Student: Which surface does this minibinder cover on the Campylobacter family 2 AP endonuclease?

The target is: MNENYINSAANLYESGVYDYIELYSVPNSLNKIKIWADLKLKFGIPFAIHAPHFSSGLDFSNKDKFSSNLKLVELARAYSLELDAIYTVFHPGIGGNVDESIRQINSIKDFKFIIENKPYVVPMDNAPNAFCIGSTFEMIKKIIDQTGHGFCLDIGHALVSANYQKLGIYEYIAKFNSLNPLVYHISDNDSTSIYDAHLHFGDGNIDFKKIHSIIDKDKFLAIETIKDSKENLDDFIKDSKFIKELK

The starting binder is: LRKKEPSSFKRVLVIDDDELFVFFQLIALAIAKKDEKLLEQFFDKMRGNGFSEEEIEKQYQLMKAFYDQ

Co-folded model of the target and the binder:
């Protein structure tokens, strides 16, 4: 991440293109936290934190990872404290079981966060289709009810999970929305896919007018469309305008 | 804030440095769909994000091997 990218993010904030940054807390990026803290101080940009993914080693569903998971939780806590995070997002795990995820999450004291729903299956290095924790309404409801944490609704994850289960996608999204999420994650996709794609708005065929009618308008909406380049944010400008103009 | 024409959402810029995992998932999607145009679009996005042709080929072959089982 270069100085041109940081300056672009600041300029776009001042121009009203976005309202908050959700920053992924990569374990090897602790030396970069000062860059973001300086940006927050200078421009007043609010931050949220995304905790390390399972690709970075965090998996609450794996009892053998309990000690290493807690170290990654402390990393996310440090980011959240340093940047005065509005929210902190965690994934619930992959490959194990929901009861182990709940057990490990409940071991974390004095740190309130939100749990994100997942696709039903994801491709993995060691398996073509691994089963995610938190892929269904029932799993997320169980996690939230038994841990007391909040909820982040990834609309794309809910859509592909519904497809895997052969459920109506918009009805399933509405069912998840009944859990009163604090945050939405959003991107485009082929509406029949079982795999998430993070497409720019318009490159898939999701009916975003229907999404707009389902979800709560005064919530945070994280635009998770994949970046075309690390040199500029021209793609984000287009995607943010699409969301701003969504009736 | 809400006294003007309603802005529906507080829009969030996501900054995610774990780019390889995201592209790994997208390569898997394109292979599963047997969509060569989509696959090439994802390779182009990898190039735009500084991945070498060697890195792209390695990830493609790894994922292709799992789907060819």
């Amino acid at each position: 991440m270069n100085e041109n990218y940081i300056n672009s993010a600041a300029n776009l904030y001042e121009s009203g293109v976005y309202d908050y940054i959700e920053l992924y807390s990569v374990p090897n990026s602790l030396n970069k936290i000062k860059i973001w803290a300086d940006l927050k101080l200078k421009f007043g940009i609010p931050f949220a934190i995304h905790a390390p993914h399972f690709s970075s080693g965090l998996d609450f569903s794996n009892k053998d990872k309990f000690s290493s998971n807690l170290k990654l939780v402390e990393l996310a806590r440090a980011y959240s404290l340093e940047l005065d995070a509005i929210y902190t997002v965690f994934h619930p795990g992959i490959g194990g079981n929901v009861d182990e995820s709940i057990r490990q999450i409940n071991s974390i004291k004095d740190f309130k966060f939100i749990i994100e729903n997942k696709p039903y299956v994801v491709p993995m290095d060691n398996a073509p289709n691994a089963f995610c924790i938190g892929s269904t309404f029932e799993m997320i409801k169980k996690i939230i009810d038994q841990t007391g944490h909040g909820f982040c609704l990834d609309i794309g994850h809910a859509l592909v999970s519904a497809n895997y289960q052969k459920l109506g996608i918009y009805e399933y999204i509405a069912k998840f929305n009944s859990l009163n999420p604090l945050v939405y994650h959003i991107s485009d996709n082929d509406s029949t896919s079982i795999y998430d794609a993070h497409l720019h708005f318009g490159d898939g065929n999701i009916d975003f007018k229907k999404i707009h009618s389902i979800i709560d308008k005064d919530k945070f909406l994280a635009i998770e469309t994949i970046k075309d380049s690390k040199e500029n944010l021209d793609d984000f400008i287009k995607d943010s305008k699409f969301i701003k103009e969504l009736k | 804030l809400r006294k003007k024409e309603p802005s529906s959402f507080k829009r969030v810029l996501v900054i995610d440095d774990d780019e390889l995992f995201v592209f790994f998932q997208l390569i898997a999607l394109a292979i599963a769909k047997k969509d060569e145009k989509l696959l090439e679009q994802f390779f182009d996005k990898m190039r735009g994000n500084g991945f070498s042709e060697e890195e792209i080929e390695k990830q493609y072959q790894l994922m292709k091997a799992f789907y060819d089982q």

Tutor: It covers two target strands, around Y20 and L221, pairing its own strand with both, while its helices lie across neighbouring loops. Every structure and binding outcome here comes from prediction, and none from measurement.

Student: Binder loop residue D17 only grazes target M1, V26 and K32. Is D to R at position 17 good or bad for binding?

Tutor: Good, by a large predicted margin. The arginine lies against target Y24 and hydrogen-bonds to the backbone of E224 and T225, probably reaching partners too distant for aspartate. This mutant becomes the parent, on which further mutations are made.

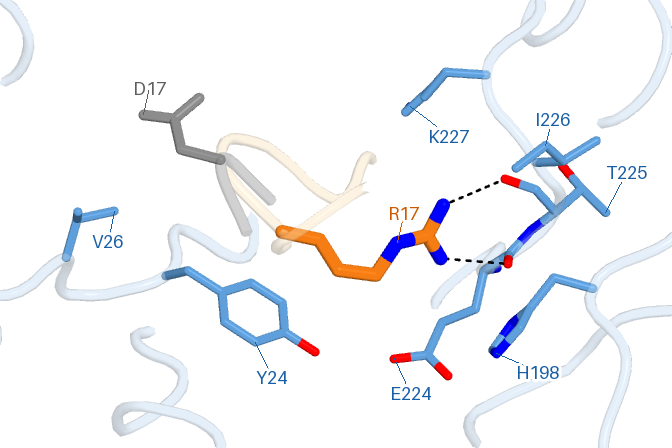
D to R at position 17 near target Y24, E224 and T225, with the old side chain gray, the new one orange and target residues blue. Only one of the repeated predictions is pictured each time, with dashes for its possible hydrogen bonds; the description keeps to bonds found in a majority of the models.

Student: Next come S to G at position 7, K to Y at position 10 and A to L at position 28. S7 has no stable partner, strand residue K10 touches target Y20 and F220, and helix residue A28 touches P123. How does the interaction change?

Tutor: It is predicted to strengthen, making this the parent. G7's backbone bonds to target D218, Y10 adds target D19, and L28 adds target Y195. Broader packing may help, but no single mutation can take the credit.

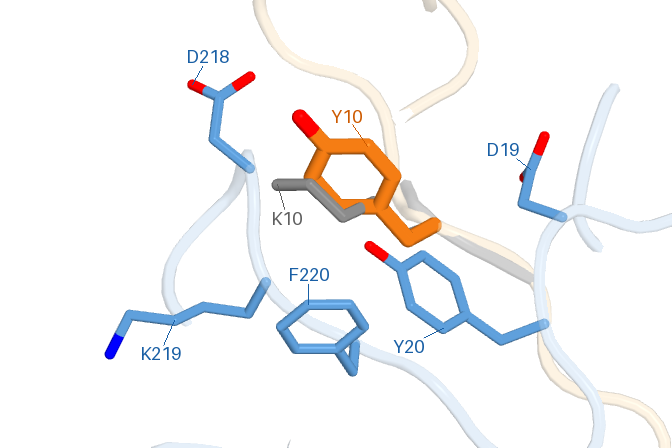
K to Y at position 10, beside target D19, Y20 and F220.

Student: On the binder strand, R11 hydrogen-bonds to target G16, V17 and S240. Is R to F at position 11 beneficial?

Tutor: No, it is computed to be detrimental. Phenylalanine keeps the strand pairing and meets target L221, I243 and K244, but its ring cannot make arginine's hydrogen bonds, which likely explains the loss.

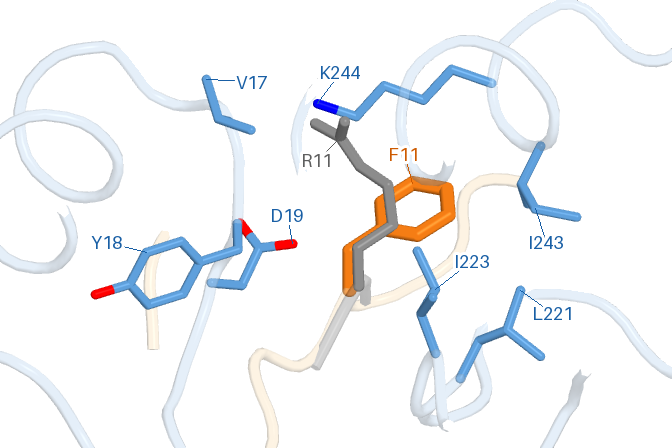
R to F at position 11, among target D19, L221, I243 and K244.

Student: Take R to L at position 17 with F to D at position 23. R17 bonds to target E224 and T225, and helix residue F23 rests on target I226. Does this mutant bind more or less avidly?

Tutor: Far less avidly, by prediction, and no reliable placement emerges, so its contacts are unknown. Lost hydrogen bonds or a charge beside the nonpolar I226 could be responsible.

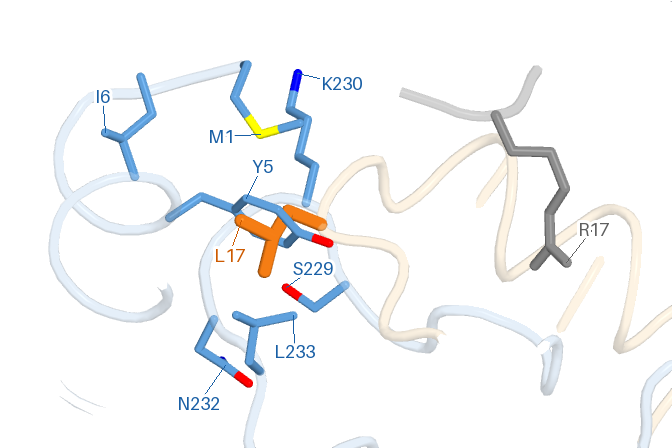
R to L at position 17, with the mutant overlaid on the parent's pose and target M1, Y5, K230 and L233 drawn.

Student: Binder V12 touches target Y20, I21, E22, L221 and A222, while loop residue D16 touches target L23. Good or bad: V to A at position 12 with D to G at position 16?

Tutor: Good in the model, and both carry forward. A12 keeps its backbone bonds and still meets target Y20 and A222, while G16 hardly contacts anything. A smaller side chain or a more flexible loop may let the strand settle, though the contacts give no clear explanation.

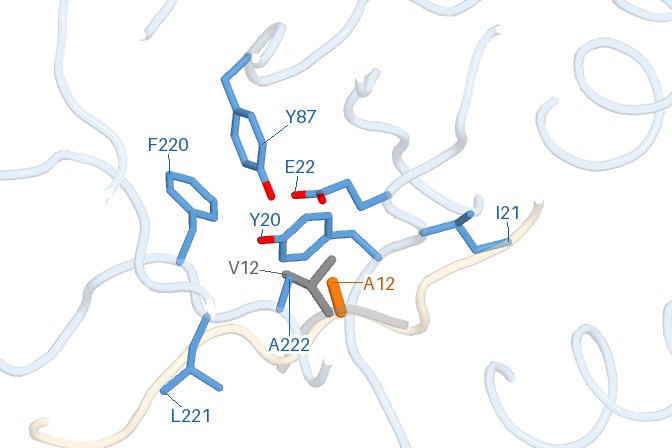
V to A at position 12, near target Y20, L221 and A222.

Student: In the binder's first helix, F24 leans on target M124 and D125. How does F to P at position 24 alter the interaction?

Tutor: Predicted binding is about the same, so the parent stays. Proline makes no lasting contact, suggesting that the ring's packing is dispensable.

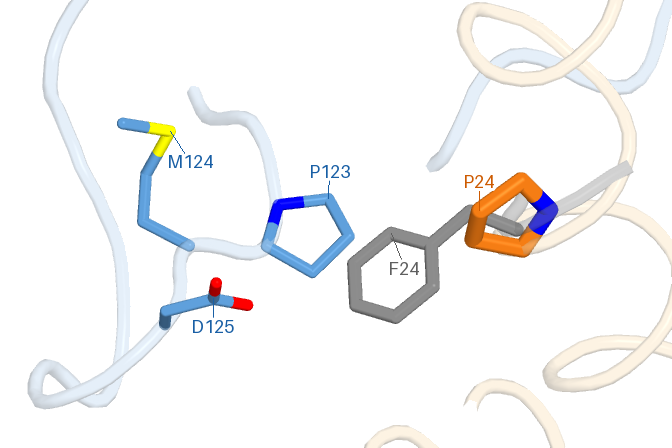
F to P at position 24, beside target P123, M124 and D125.

Student: Consider G to Y at position 7, V to Y at position 14 and N to E at position 49. G7 bonds to target D218, V14 touches target Y24, and N49, in the second helix, bonds to target K227's backbone and touches S229. Is the combination beneficial?

Tutor: No, it is predicted to be very detrimental. Y7 keeps its backbone bond, Y14 meets target E22, H50 and E224, and E49 merely brushes target K230. Crowding at 14 or the lost bond at 49 might be responsible; this mutant cannot separate them.

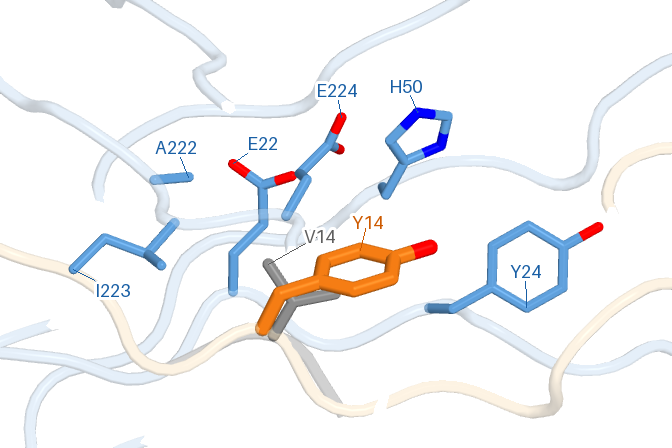
V to Y at position 14, near target E22, H50 and E224.

Student: Binder K45, also in the second helix, forms a salt bridge with target D228. Is binding more or less avid with K to F at position 45?

Tutor: Less avid, as modelled. The ring touches target H200, I226 and D228, but that packing apparently fails to repay the lost charge pair.

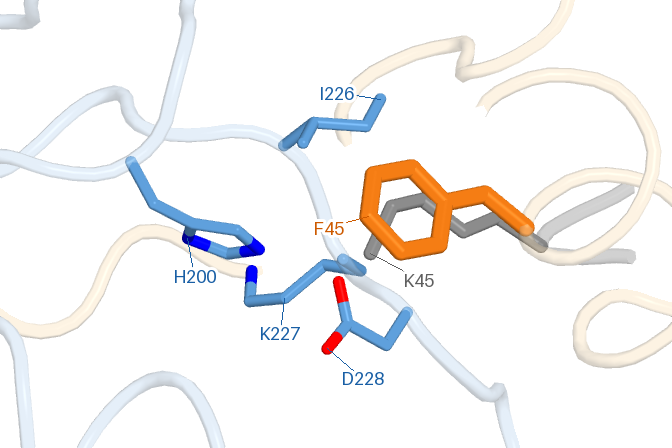
K to F at position 45, beside target H200, I226 and D228.

Student: What about N to E at position 49 alone, replacing the asparagine that bonds to target K227? Good or bad?

Tutor: Bad, with a large predicted loss. Glutamate gains a salt bridge to target K230, but the K227 bond disappears, as does binder G48's backbone bond to K230. An amide can donate a hydrogen bond to backbone oxygen and a carboxylate cannot, which probably matters here.

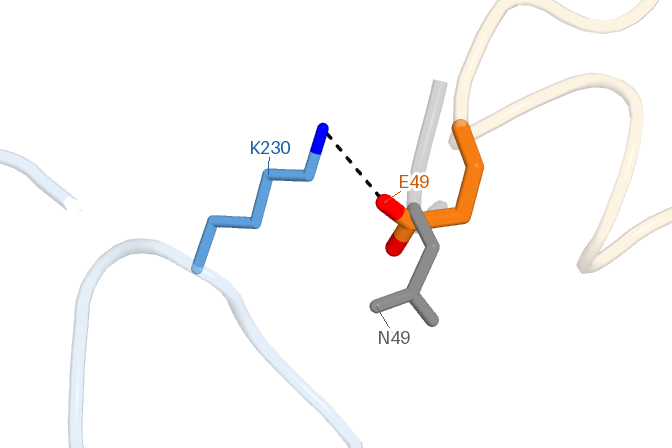
N to E at position 49 near target K230, with the parent overlaid on the mutant's pose.

Student: Now K to I at position 45 joins N to Q at position 49, replacing the partners of target D228 and K227. What happens to the interaction?

Tutor: It is predicted to weaken. I45 touches target D228 without a salt bridge, Q49 bonds to the backbone of target K227 and S229, and binder G48 again loses its bond. Either the missing charge or the longer amide could contribute.

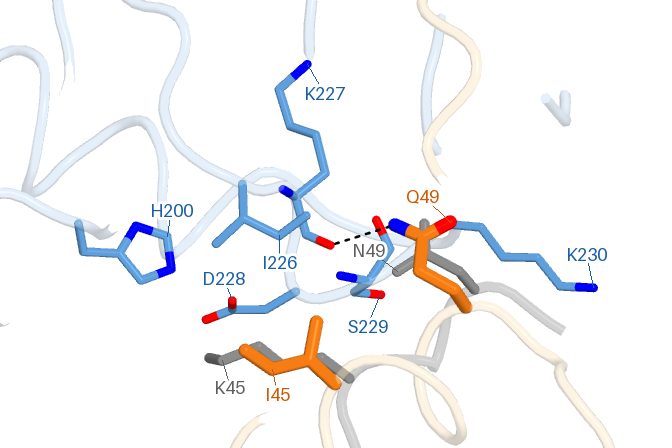
K to I at position 45 and N to Q at position 49, along target K227, D228 and S229.

Student: Binder strand residue I15 sits among target M1, Y5, I21, L23 and W36. Does I to L at position 15 help?

Tutor: No, it is computed to be inconsequential and is not kept. Leucine retains the strand pairing and target M1, I21 and W36, so this hydrophobic patch seems to accept either shape.

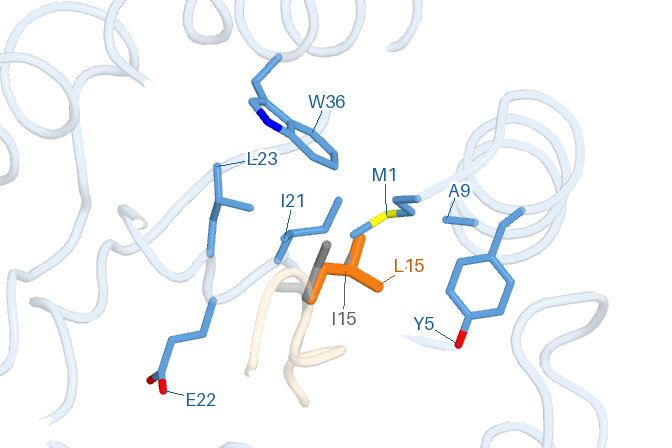
I to L at position 15, among target M1, I21, L23 and W36.

Student: Next are R to Y at position 11, N to E at position 49 and F to I at position 66. R11's target partners include D19 and S240, N49's include K227, and F66, in the third helix, touches target P123, P128, N129 and Y195. More or less avid?

Tutor: Far less avid, by prediction. Y11 loses arginine's side-chain bonds, E49 pairs with target K230 instead, and I66 keeps only target P123. The mutation at 49 is very damaging alone, so the others' share is uncertain.

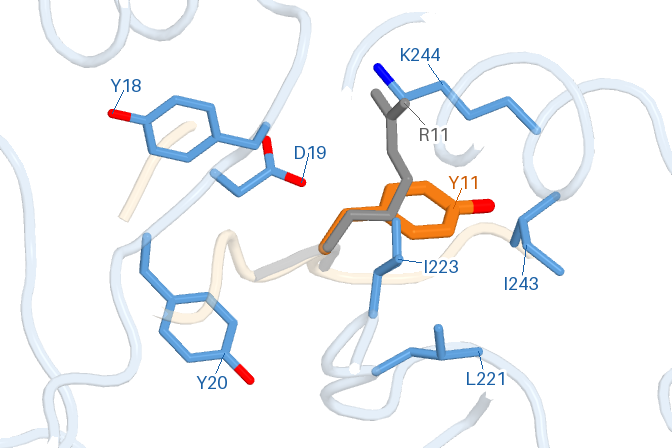
R to Y at position 11, near target D19, L221, I243 and K244.

Student: Binder loop residue R2 bonds to the backbone of target Y13 and Y18 and pairs with D19; R17 holds target E224 and T225. Good or bad: R to I at position 2 with R to L at position 17?

Tutor: Very bad in the model. I2 lies against target D19, P46 and I86, and L17 still meets target Y24. Packing seemingly cannot replace the arginines' polar bonds, though neither mutation is isolated.

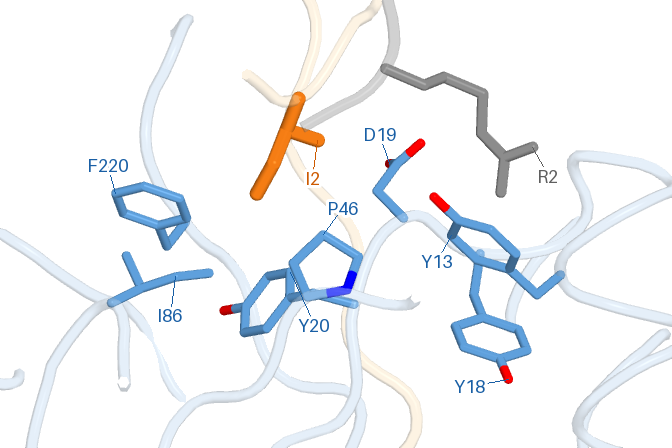
R to I at position 2, near target Y13, D19, P46 and I86.

Student: Binder V14 touches target Y24, and L29, in the first helix, touches target L199. How do V to D at position 14 and L to W at position 29 alter the interaction?

Tutor: It is predicted to diminish sharply. D14 sits near target E22 and E224, W29 meets target D190 and L199, and binder R17 loses its hold on target Y24 and T225. Repulsion between acids is plausible, although tryptophan's bulk may contribute.

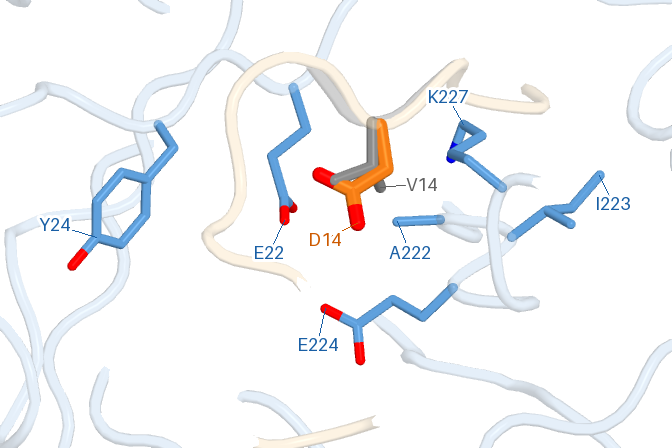
V to D at position 14, near target E22, Y24 and E224.

Student: Binder L26, in the first helix, contacts target A197, L199 and I226. Is L to A at position 26 beneficial?

Tutor: Yes, predicted binding improves, and the mutation is kept. Alanine touches only target A197, while binder L29 shifts to target D190 and A197, and binder F21 gains target P123. Less bulk may let the helix seat better.

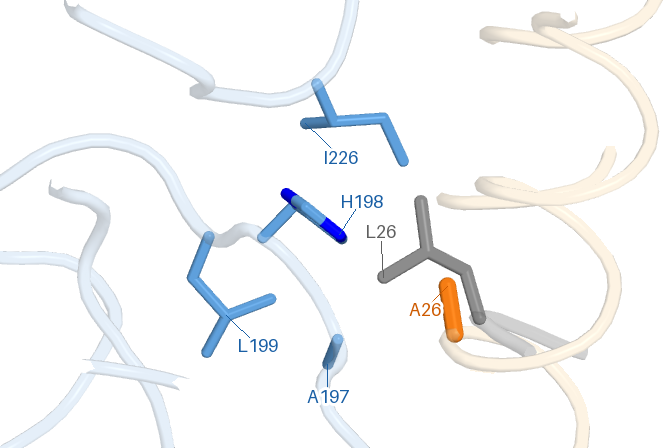
L to A at position 26, beside target A197, L199 and I226.

Student: Which design ranks best overall?

Tutor: That mutant, predicted to bind far better than the start, with a confidently modelled interface. It carries G7, Y10, A12, G16, R17, A26 and L28.

Its sequence is: LRKKEPGSFYRALVIGRDELFVFFQAILLAIAKKDEKLLEQFFDKMRGNGFSEEEIEKQYQLMKAFYDQ

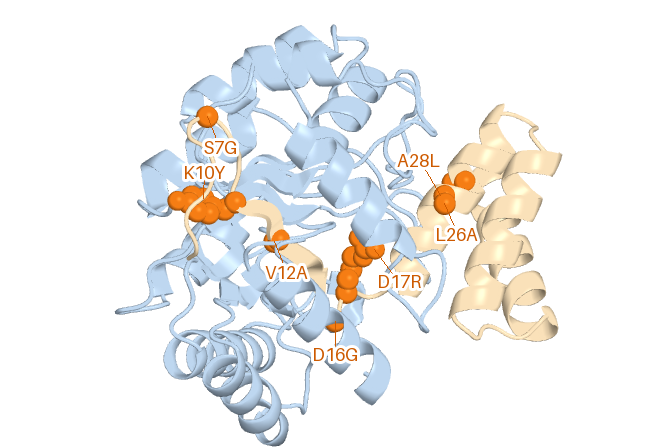
The final complex, with the target pale blue, the binder pale orange and side chains that differ from the start as orange spheres.

Student: So what does this target want from a binder?

Tutor: The predictions favor a paired strand at binder positions 10 to 15, supported by polar anchors: arginine at 17 and 11, lysine at 45 and asparagine at 49. They favor alanine over leucine at 26 and accept isoleucine or leucine at 15. G7, Y10 and L28 are supported only as a group, as are A12 and G16. They disfavor trading the anchors for hydrophobic packing, glutamate at 49 and, less certainly, acidic or bulky residues at 14.